# Building a Helical Binder for a Copper-Binding Protein

The target is a copper-ion-binding protein from Alcaligenaceae, or possibly one domain of it. Its two cysteines, C13 and C16, form the kind of CxxC motif that commonly holds copper in small metal-carrying domains.

Target sequence: MQEKFVRVEGMTCNNCVKHVSEALSEIAGVESVDVSLDKAGATIRSAGDIDIEVIRTALDEAGYDLVD

The binder is a 91-residue helical miniprotein.

Starting sequence: GEEEDEELIEALEQLVEEVEENRDDEDAVFTKLARFLSRLRRHRRRHRLSRRARRRIRELIREMKRRAARILGPEADLYAMAREALRMVDQ

The two are predicted to dock like this:
């Protein structure tokens, strides 16, 4: 079980949290996602490593920015 | 530059039109709003907006807000997004 926290810019509201959670949960291999407005990011739990560029693409398509 | 500003304006215009195309899907409308802010945020980090571009983008923000409000109603989330967009234009 891998756990990764990524910072996400553009989350301004509760609907934003819902959409980020849905976008990240659709990534193959992701088991759960916890999105936090307070931490401005998301914790992703997965069975194996998830390529950071896959995460970036999912967030970009949903209208959010992965912060490096 | 002016070329990047024009590319941004065209992308934002497309997103405004897509709100009406998705009037029956509130989640899709929120996605268009989020993409609107993302495009503006990315551009502002790298470029200043010309006076003409700022004026045009303010018009697009107002139009986006009007179209989204007809679909979503007067939601606090919509107002927060519109304020953030205007903040980015005015900096």
């Amino acid at each position: 079980m891998q756990e990764k926290f990524v910072r996400v810019e553009g989350m301004t509201c509760n609907n934003c949290v819902k959409h980020v959670s849905e976008a990240l949960s659709e990534i193959a291999g992701v088991e759960s996602v916890d999105v936090s407005l307070d931490k401005a990011g998301a914790t992703i739990r997965s069975a194996g490593d998830i390529d950071i560029e896959v995460i970036r693409t999912a967030l970009d398509e949903a209208g959010y920015d992965l912060v490096d | 530059g002016e070329e990047e500003d024009e590319e941004l304006i065209e992308a934002l215009e497309q997103l405004v039109e897509e709100v009406e195309e998705n009037r029956d899907d509130e989640d899709a409308v929120f996605t268009k709003l989020a993409r609107f802010l993302s495009r503006l945020r990315r551009h502002r980090r790298r470029h200043r907006l010309s006076r003409r571009a700022r004026r045009r983008i303010r018009e697009l923000i107002r139009e986006m807000k009007r179209r989204a409000a007809r679909i979503l109603g007067p939601e606090a989330d919509l107002y927060a997004m519109a304020r953030e967009a205007l903040r980015m234009v005015d900096q």

Helix 2 of the binder supplies most of the starting interface. Its D27 forms a salt bridge with target K18 and hydrogen-bonds to target H19. F30 packs against target N15 and H19, while A34 rests on target G63 and Y64. Further along, R35 reaches the backbone of target E61, S38 hydrogen-bonds to target D65, and R41, R42 and R45 pair with the target acids E9, D60 and D65. From helix 4, D77 packs against target C13.

The structures and the binding outcomes here are all computed predictions; no experiment has tested them. Each variant is compared with the current lead, the best-ranked design so far.

## 1. D27E + R35E + R41D

What happens when D27 gains a longer acidic side chain and two helix 2 arginines become acids?

Result: The variant is a poorer predicted binder, so the starting design stays the current lead. Before the changes, D27 engages target K18 and H19, R35 hydrogen-bonds to the backbone of target E61, and R41 packs on target E9 and pairs with target D65. The variant's own arrangement is too uncertain to read new contacts. A likely problem is repulsion, since R35E and R41D place negative charge near target acids, but the three changes cannot be separated.

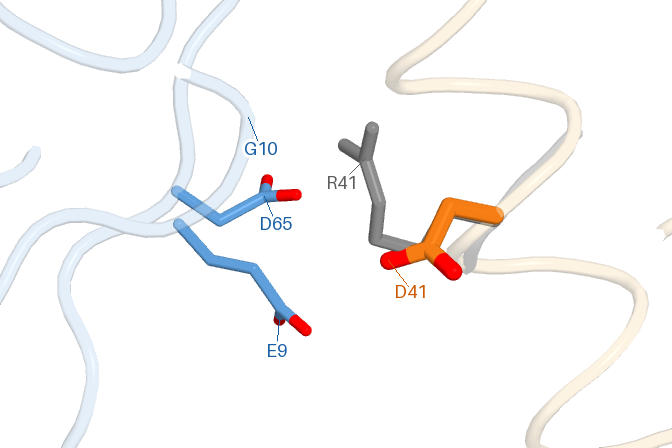
R41D near target E9, G10 and D65, with the variant laid onto the earlier design's pose: old side chain gray, new one orange, target residues blue. The close-ups each come from a single predicted structure, whose polar contacts are dashed; the description keeps to bonds found in a majority of the models.

## 2. R45I

Can a greasy isoleucine replace the arginine at position 45, near the far end of helix 2?

Result: Predicted affinity falls, and R45 is kept. In the current lead, R45 forms a salt bridge with target E9. Isoleucine has no charge with which to replace that pairing, which probably explains the loss. The model does not settle on a reliable position for the new side chain.

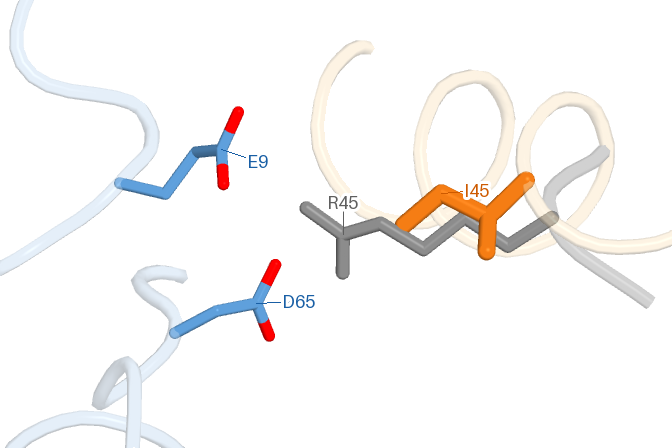
R45I beside target E9 and D65.

## 3. T31N + R41E + R42K

Does this stretch of helix 2 tolerate a larger polar residue at 31, an acid at 41 and a different positive residue at 42?

Result: This variant ranks lower than the current lead, which remains unchanged. T31 only grazes target H19, E61 and A62, whereas R41 contacts target E9 and D65, and R42 forms salt bridges with target D60 and D65. R41E reverses the charge facing those acids, a plausible source of trouble. R42K keeps its positive charge, and its separate effect is unknown. No dependable new contacts can be assigned.

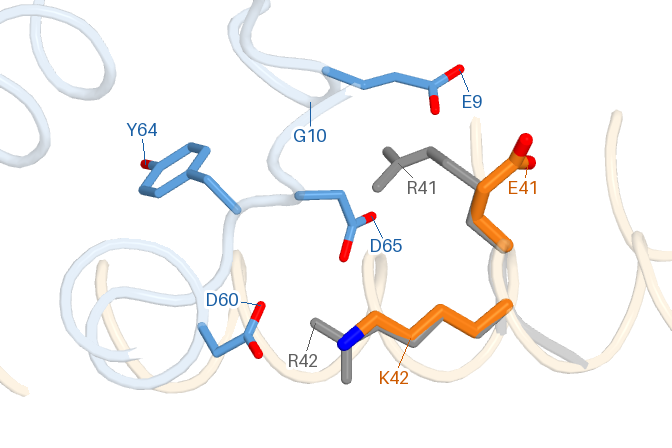
R42K and R41E near target E9, G10, D60, Y64 and D65, with the variant laid onto the earlier design's pose.

## 4. S38A + D77E

What if helix 2 loses a small polar group while helix 4 gains a longer acid?

Result: The paired changes are predicted to diminish binding, and neither is carried forward. S38 originally hydrogen-bonds to target D65, and D77 packs on target C13. Alanine's side chain cannot make the serine's hydrogen bond, which may contribute to the decline. D77E preserves charge but adds length; its share of the result is unresolved, as is the variant's interface.

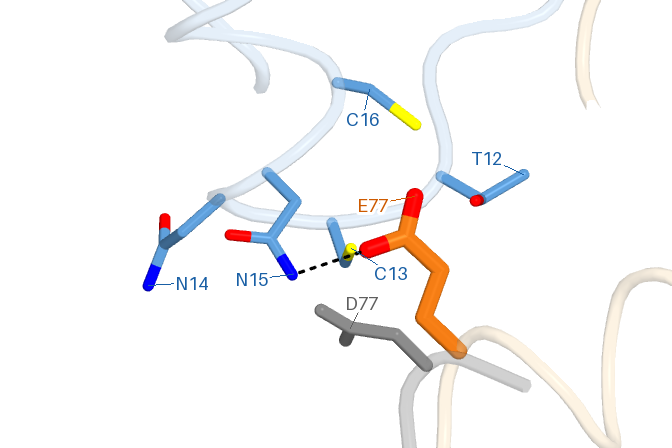
D77E near target T12, C13, N14, N15 and C16.

## 5. D27S + R41Q + R45K

Can helix 2 work with less charge at 27 and 41, and with lysine in place of arginine at 45?

Result: It becomes a poorer predicted binder, leaving the current lead in place. The original D27 pairs with target K18, R41 with target D65, and R45 with target E9. Serine and glutamine are neutral, so weaker charge pairing at positions 27 and 41 is a reasonable inference. Lysine remains positive, and this combination does not show whether R45K helps or hurts. The new contacts remain uncertain.

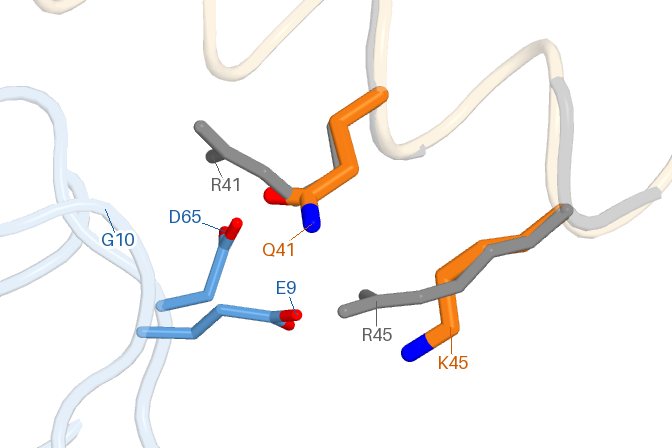
R41Q and R45K near target E9, G10 and D65, with the variant laid onto the earlier design's pose.

## 6. L37R

Could a long, charged side chain find a partner from position 37 of helix 2?

Result: Yes, the variant is a better predicted binder and becomes the current lead. L37 has no lasting contact with the target. R37 packs on target G10, hydrogen-bonds to its backbone, and also hydrogen-bonds to target T12. Arginine's long polar side chain probably suits this spot because it can use hydrogen-bonding groups that leucine cannot.

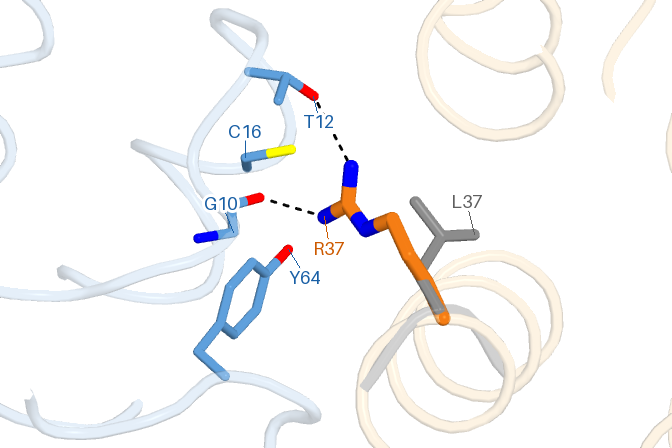
L37R near target G10, T12, C16 and Y64.

## 7. F30H

Can a smaller, more polar aromatic residue take over from F30 on helix 2?

Result: Predicted affinity drops, so F30 and the new R37 both stay. In the current lead, F30 packs against target N15, C16 and H19. Histidine retains an aromatic ring but is less greasy. Its placement here is too uncertain to show which contacts survive, so the cause of the decline remains open.

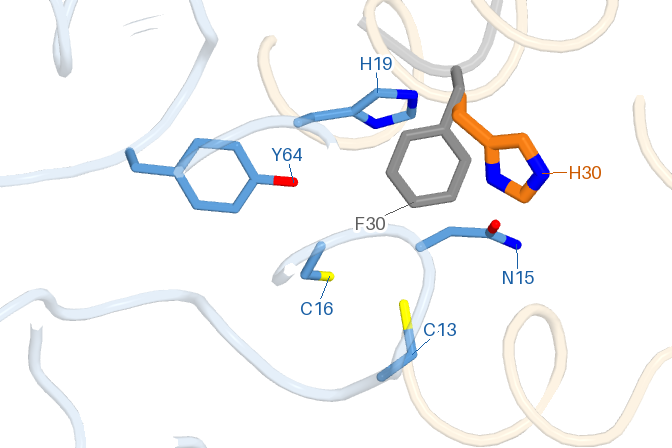
F30H near target C13, N15, C16, H19 and Y64.

## 8. K65L + E84D

Do changes mostly away from the contact surface matter: a greasy residue on helix 3 and a shorter acid on helix 4?

Result: Together they are predicted to boost binding, and both enter the current lead. Neither K65 nor L65 holds onto the target. At position 84, the original glutamate and the new aspartate each make only marginal contact with target T12. These contacts do not explain the gain, and neither change can claim it alone.

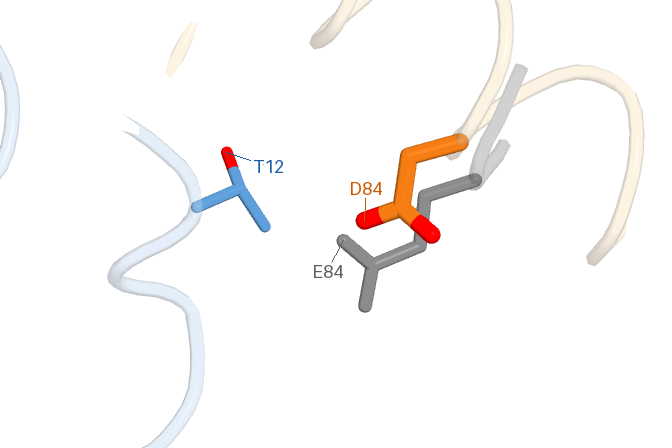
E84D near target T12.

## 9. R37F

Would a large aromatic side chain serve position 37 better than arginine?

Result: The variant ranks far lower, and R37 remains in the current lead. R37's packing on target G10 and its hydrogen bonds to the G10 backbone and T12 disappear, while F37 finds no stable target contact of its own. Losing arginine's polar interactions is the likely reason. Binder D27 also no longer sits near the like-charged target E22, but that apparent relief does not rescue the design.

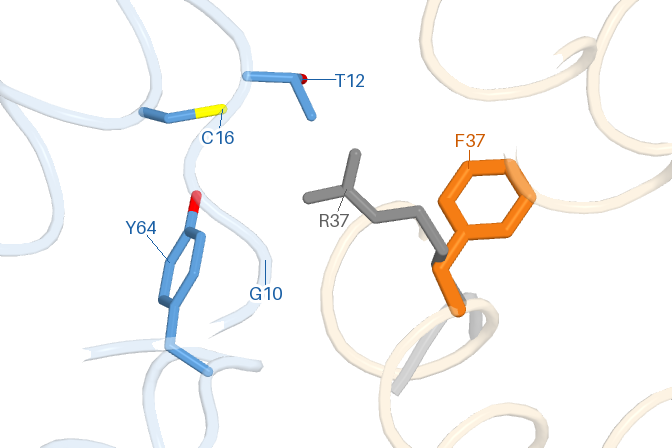
R37F near target G10, T12, C16 and Y64.

## 10. F30H + P74E

What happens when histidine at position 30 is combined with an acid in place of the loop proline at 74?

Result: Predicted affinity falls sharply, so the current lead keeps F30 and P74. H30 still packs on target N15 and H19 but loses F30's contact with target C16. Neither residue at 74 makes a firm target contact, and T31's packing on target A62 also disappears. These modest contact losses do not clearly account for so large a decline, nor do they reveal each change's share.

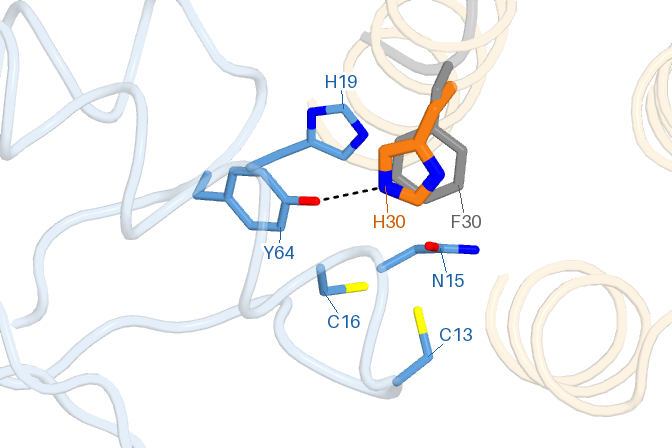
F30H near target C13, N15, C16, H19 and Y64.

## 11. F30H + A68L

Does histidine at position 30 fare differently alongside a larger greasy residue on helix 3?

Result: This pair is a better predicted binder and becomes the current lead. H30 keeps F30's packing on target N15, C16 and H19 and adds a hydrogen bond to target Y64. Histidine can combine aromatic packing with polar bonding, which may help in this setting. Position 68 touches no target residue steadily before or after the change.

Elsewhere, D27 gains a hydrogen bond to target H19 and moves clear of target E22, R41 gains a salt bridge with target E9, and M81 packs on target C13. T31 and S38 lose packing on target A62 and G63, respectively. Since F30H alone ranks lower, the gain depends on A68L being present, though A68L has not been tested alone.

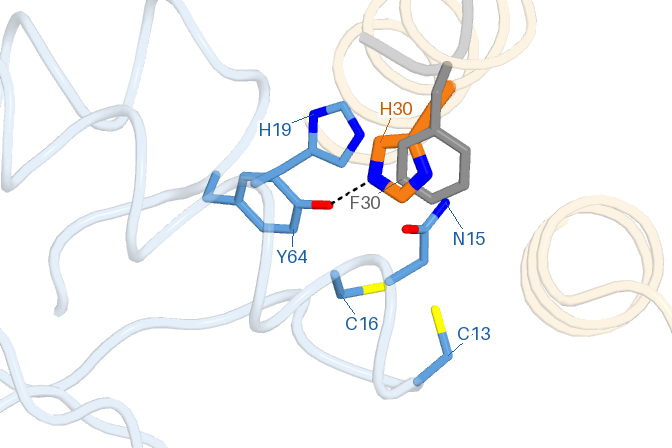
F30H near target C13, N15, C16, H19 and Y64.

## 12. Q14E + N22F + A28V

Can three changes outside the direct interface, two on helix 1 and one on helix 2, improve the design?

Result: The variant is predicted to bind about as well as the current lead, and its changes are not carried forward. None of the three positions holds a target contact before or after. D77 gains a hydrogen bond to target N15, yet the overall prediction barely moves. The contacts do not show whether other effects cancel that gain.

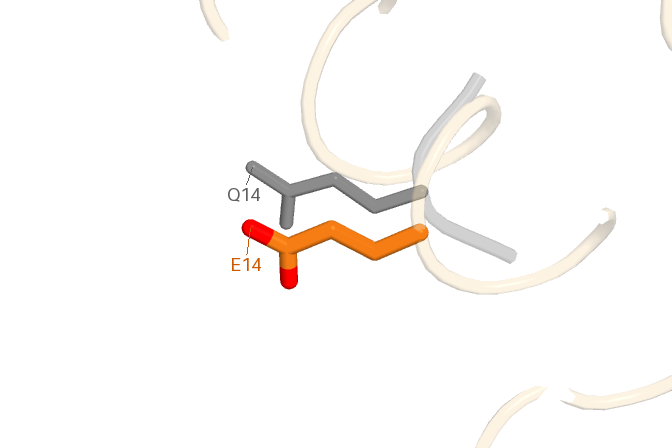
Q14E on the binder, with no target residue close enough to be drawn.

## 13. A11Q + V29I + L72Y

What about another set of indirect changes, spread across helices 1, 2 and 3?

Result: The set ranks higher, and all three changes join the current lead. Positions 11, 29 and 72 make no steady target contact in either design. D77 again gains a hydrogen bond to target N15, but the previous variant gained one without improving, so it is not a sufficient explanation. The benefit belongs to the combination and remains unexplained.

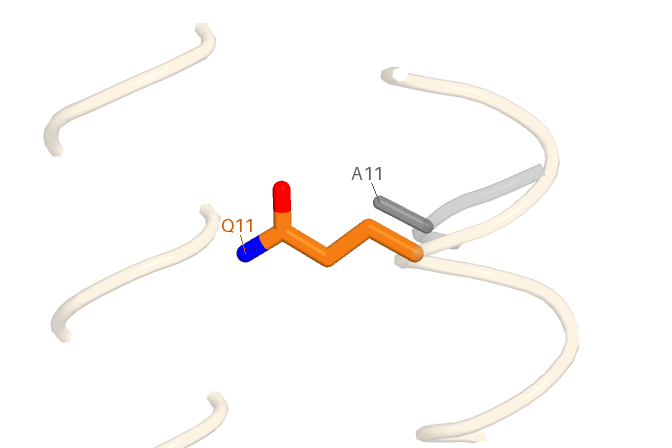
A11Q on the binder, with no target residue close enough to be drawn.

## 14. R35T + R45H

Can two helix 2 arginines give way to shorter side chains?

Result: The variant is a much poorer predicted binder, and both arginines stay. R35's hydrogen bond to the backbone of target E61 and its packing on target G63 give way to slight contacts between T35 and target E61, A62 and G63. H45 loses R45's salt bridge with target E9, and D27 loses its hydrogen bond to target H19. The shorter replacements probably cannot recover the arginines' interactions, although their individual costs are unknown.

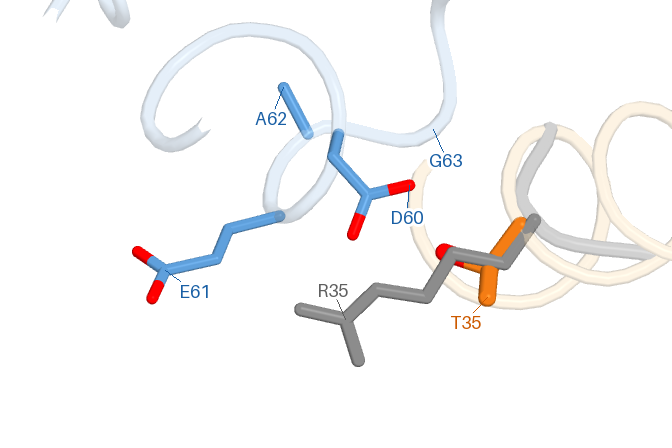
R35T near target D60, E61, A62 and G63.

## 15. R37Q + R41I

Is polarity enough at position 37, and can position 41 become greasy?

Result: Together, these changes are predicted to diminish binding severely; the current lead is unchanged. R37 hydrogen-bonds to target T12 and the backbone of target G10, while R41 packs on target E9 and pairs with target D65. Glutamine is polar but uncharged, and isoleucine cannot replace R41's charge pairing. That loss is a plausible contributor, but the new interface is not reliably resolved and the two effects are inseparable.

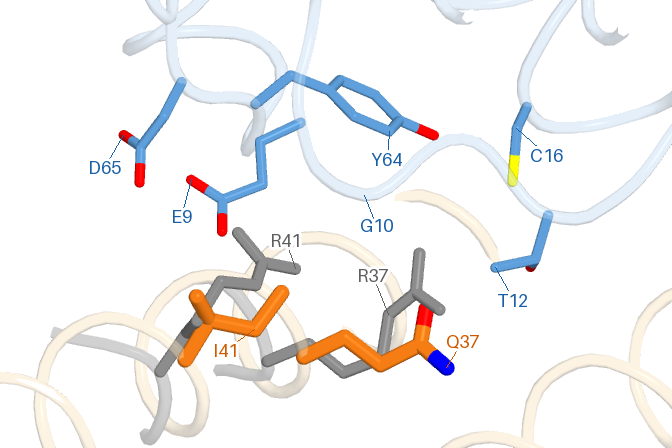
R41I and R37Q near target E9, G10, T12, C16, Y64 and D65.

## 16. E26K + R45E

What if the charge is reversed at both positions 26 and 45 of helix 2?

Result: The variant ranks lower, so neither change is retained. E26 makes only a faint contact with target N15, which K26 loses. At position 45, the salt bridge with target E9 disappears. Placing glutamate near another acid probably disfavors this arrangement, though E26K may also contribute.

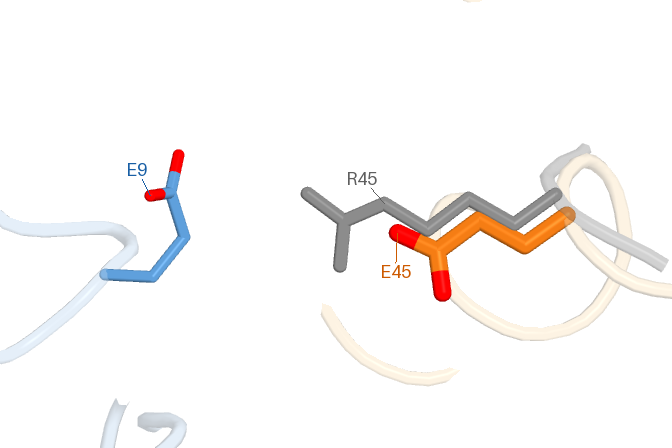
R45E near target E9.

## The final design

The overall best is the lead established by A11Q + V29I + L72Y, which also carries L37R, K65L + E84D and F30H + A68L. It is a far better predicted binder than the starting design.

Final sequence: GEEEDEELIEQLEQLVEEVEENRDDEDAIHTKLARFRSRLRRHRRRHRLSRRARRRIRELIREMLRRLARIYGPEADLYAMARDALRMVDQ

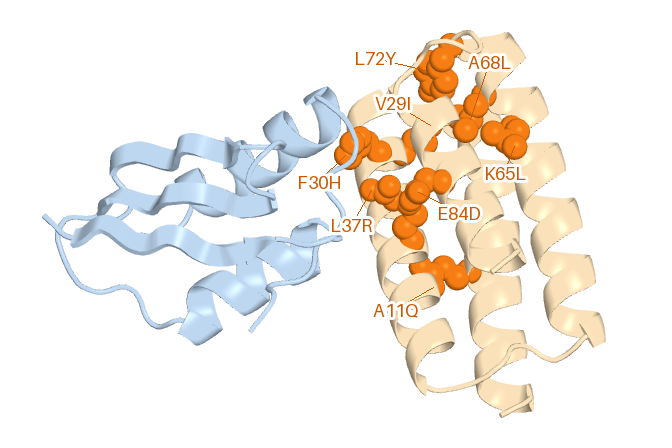
The whole final complex, with the target pale blue, the binder pale orange and the side chains that differ from the start shown as orange spheres.

## What this target wants from a binder

The predictions favor a helix 2 whose charges complement the target. Keep arginine at 41, 42 and 45 to face target E9, D60 and D65. The R45I result supports R45 directly; the evidence at 41 and 42 comes from combined changes. Avoid acids at 41 and 45, and do not assume lysine can replace arginine at 42 or 45. D27 suits target K18 and H19, though its replacements were also tested only in combinations.

At 37, favor arginine, which can hydrogen-bond to target T12 and the G10 backbone; phenylalanine is a poor substitute. R35 is worth keeping for the E61 backbone, and S38 for target D65, with less certainty about their individual contributions.

Position 30 wants an aromatic side chain, but its best choice depends on context: histidine is favored with L68, not alone in the earlier lead. Around target C13, N15 and C16, retain D77 and M81 on helix 4. Finally, leave room for changes away from the interface. Some combinations improve the prediction without an obvious contact-based reason, so they should be judged as combinations, not turned into rules about single residues.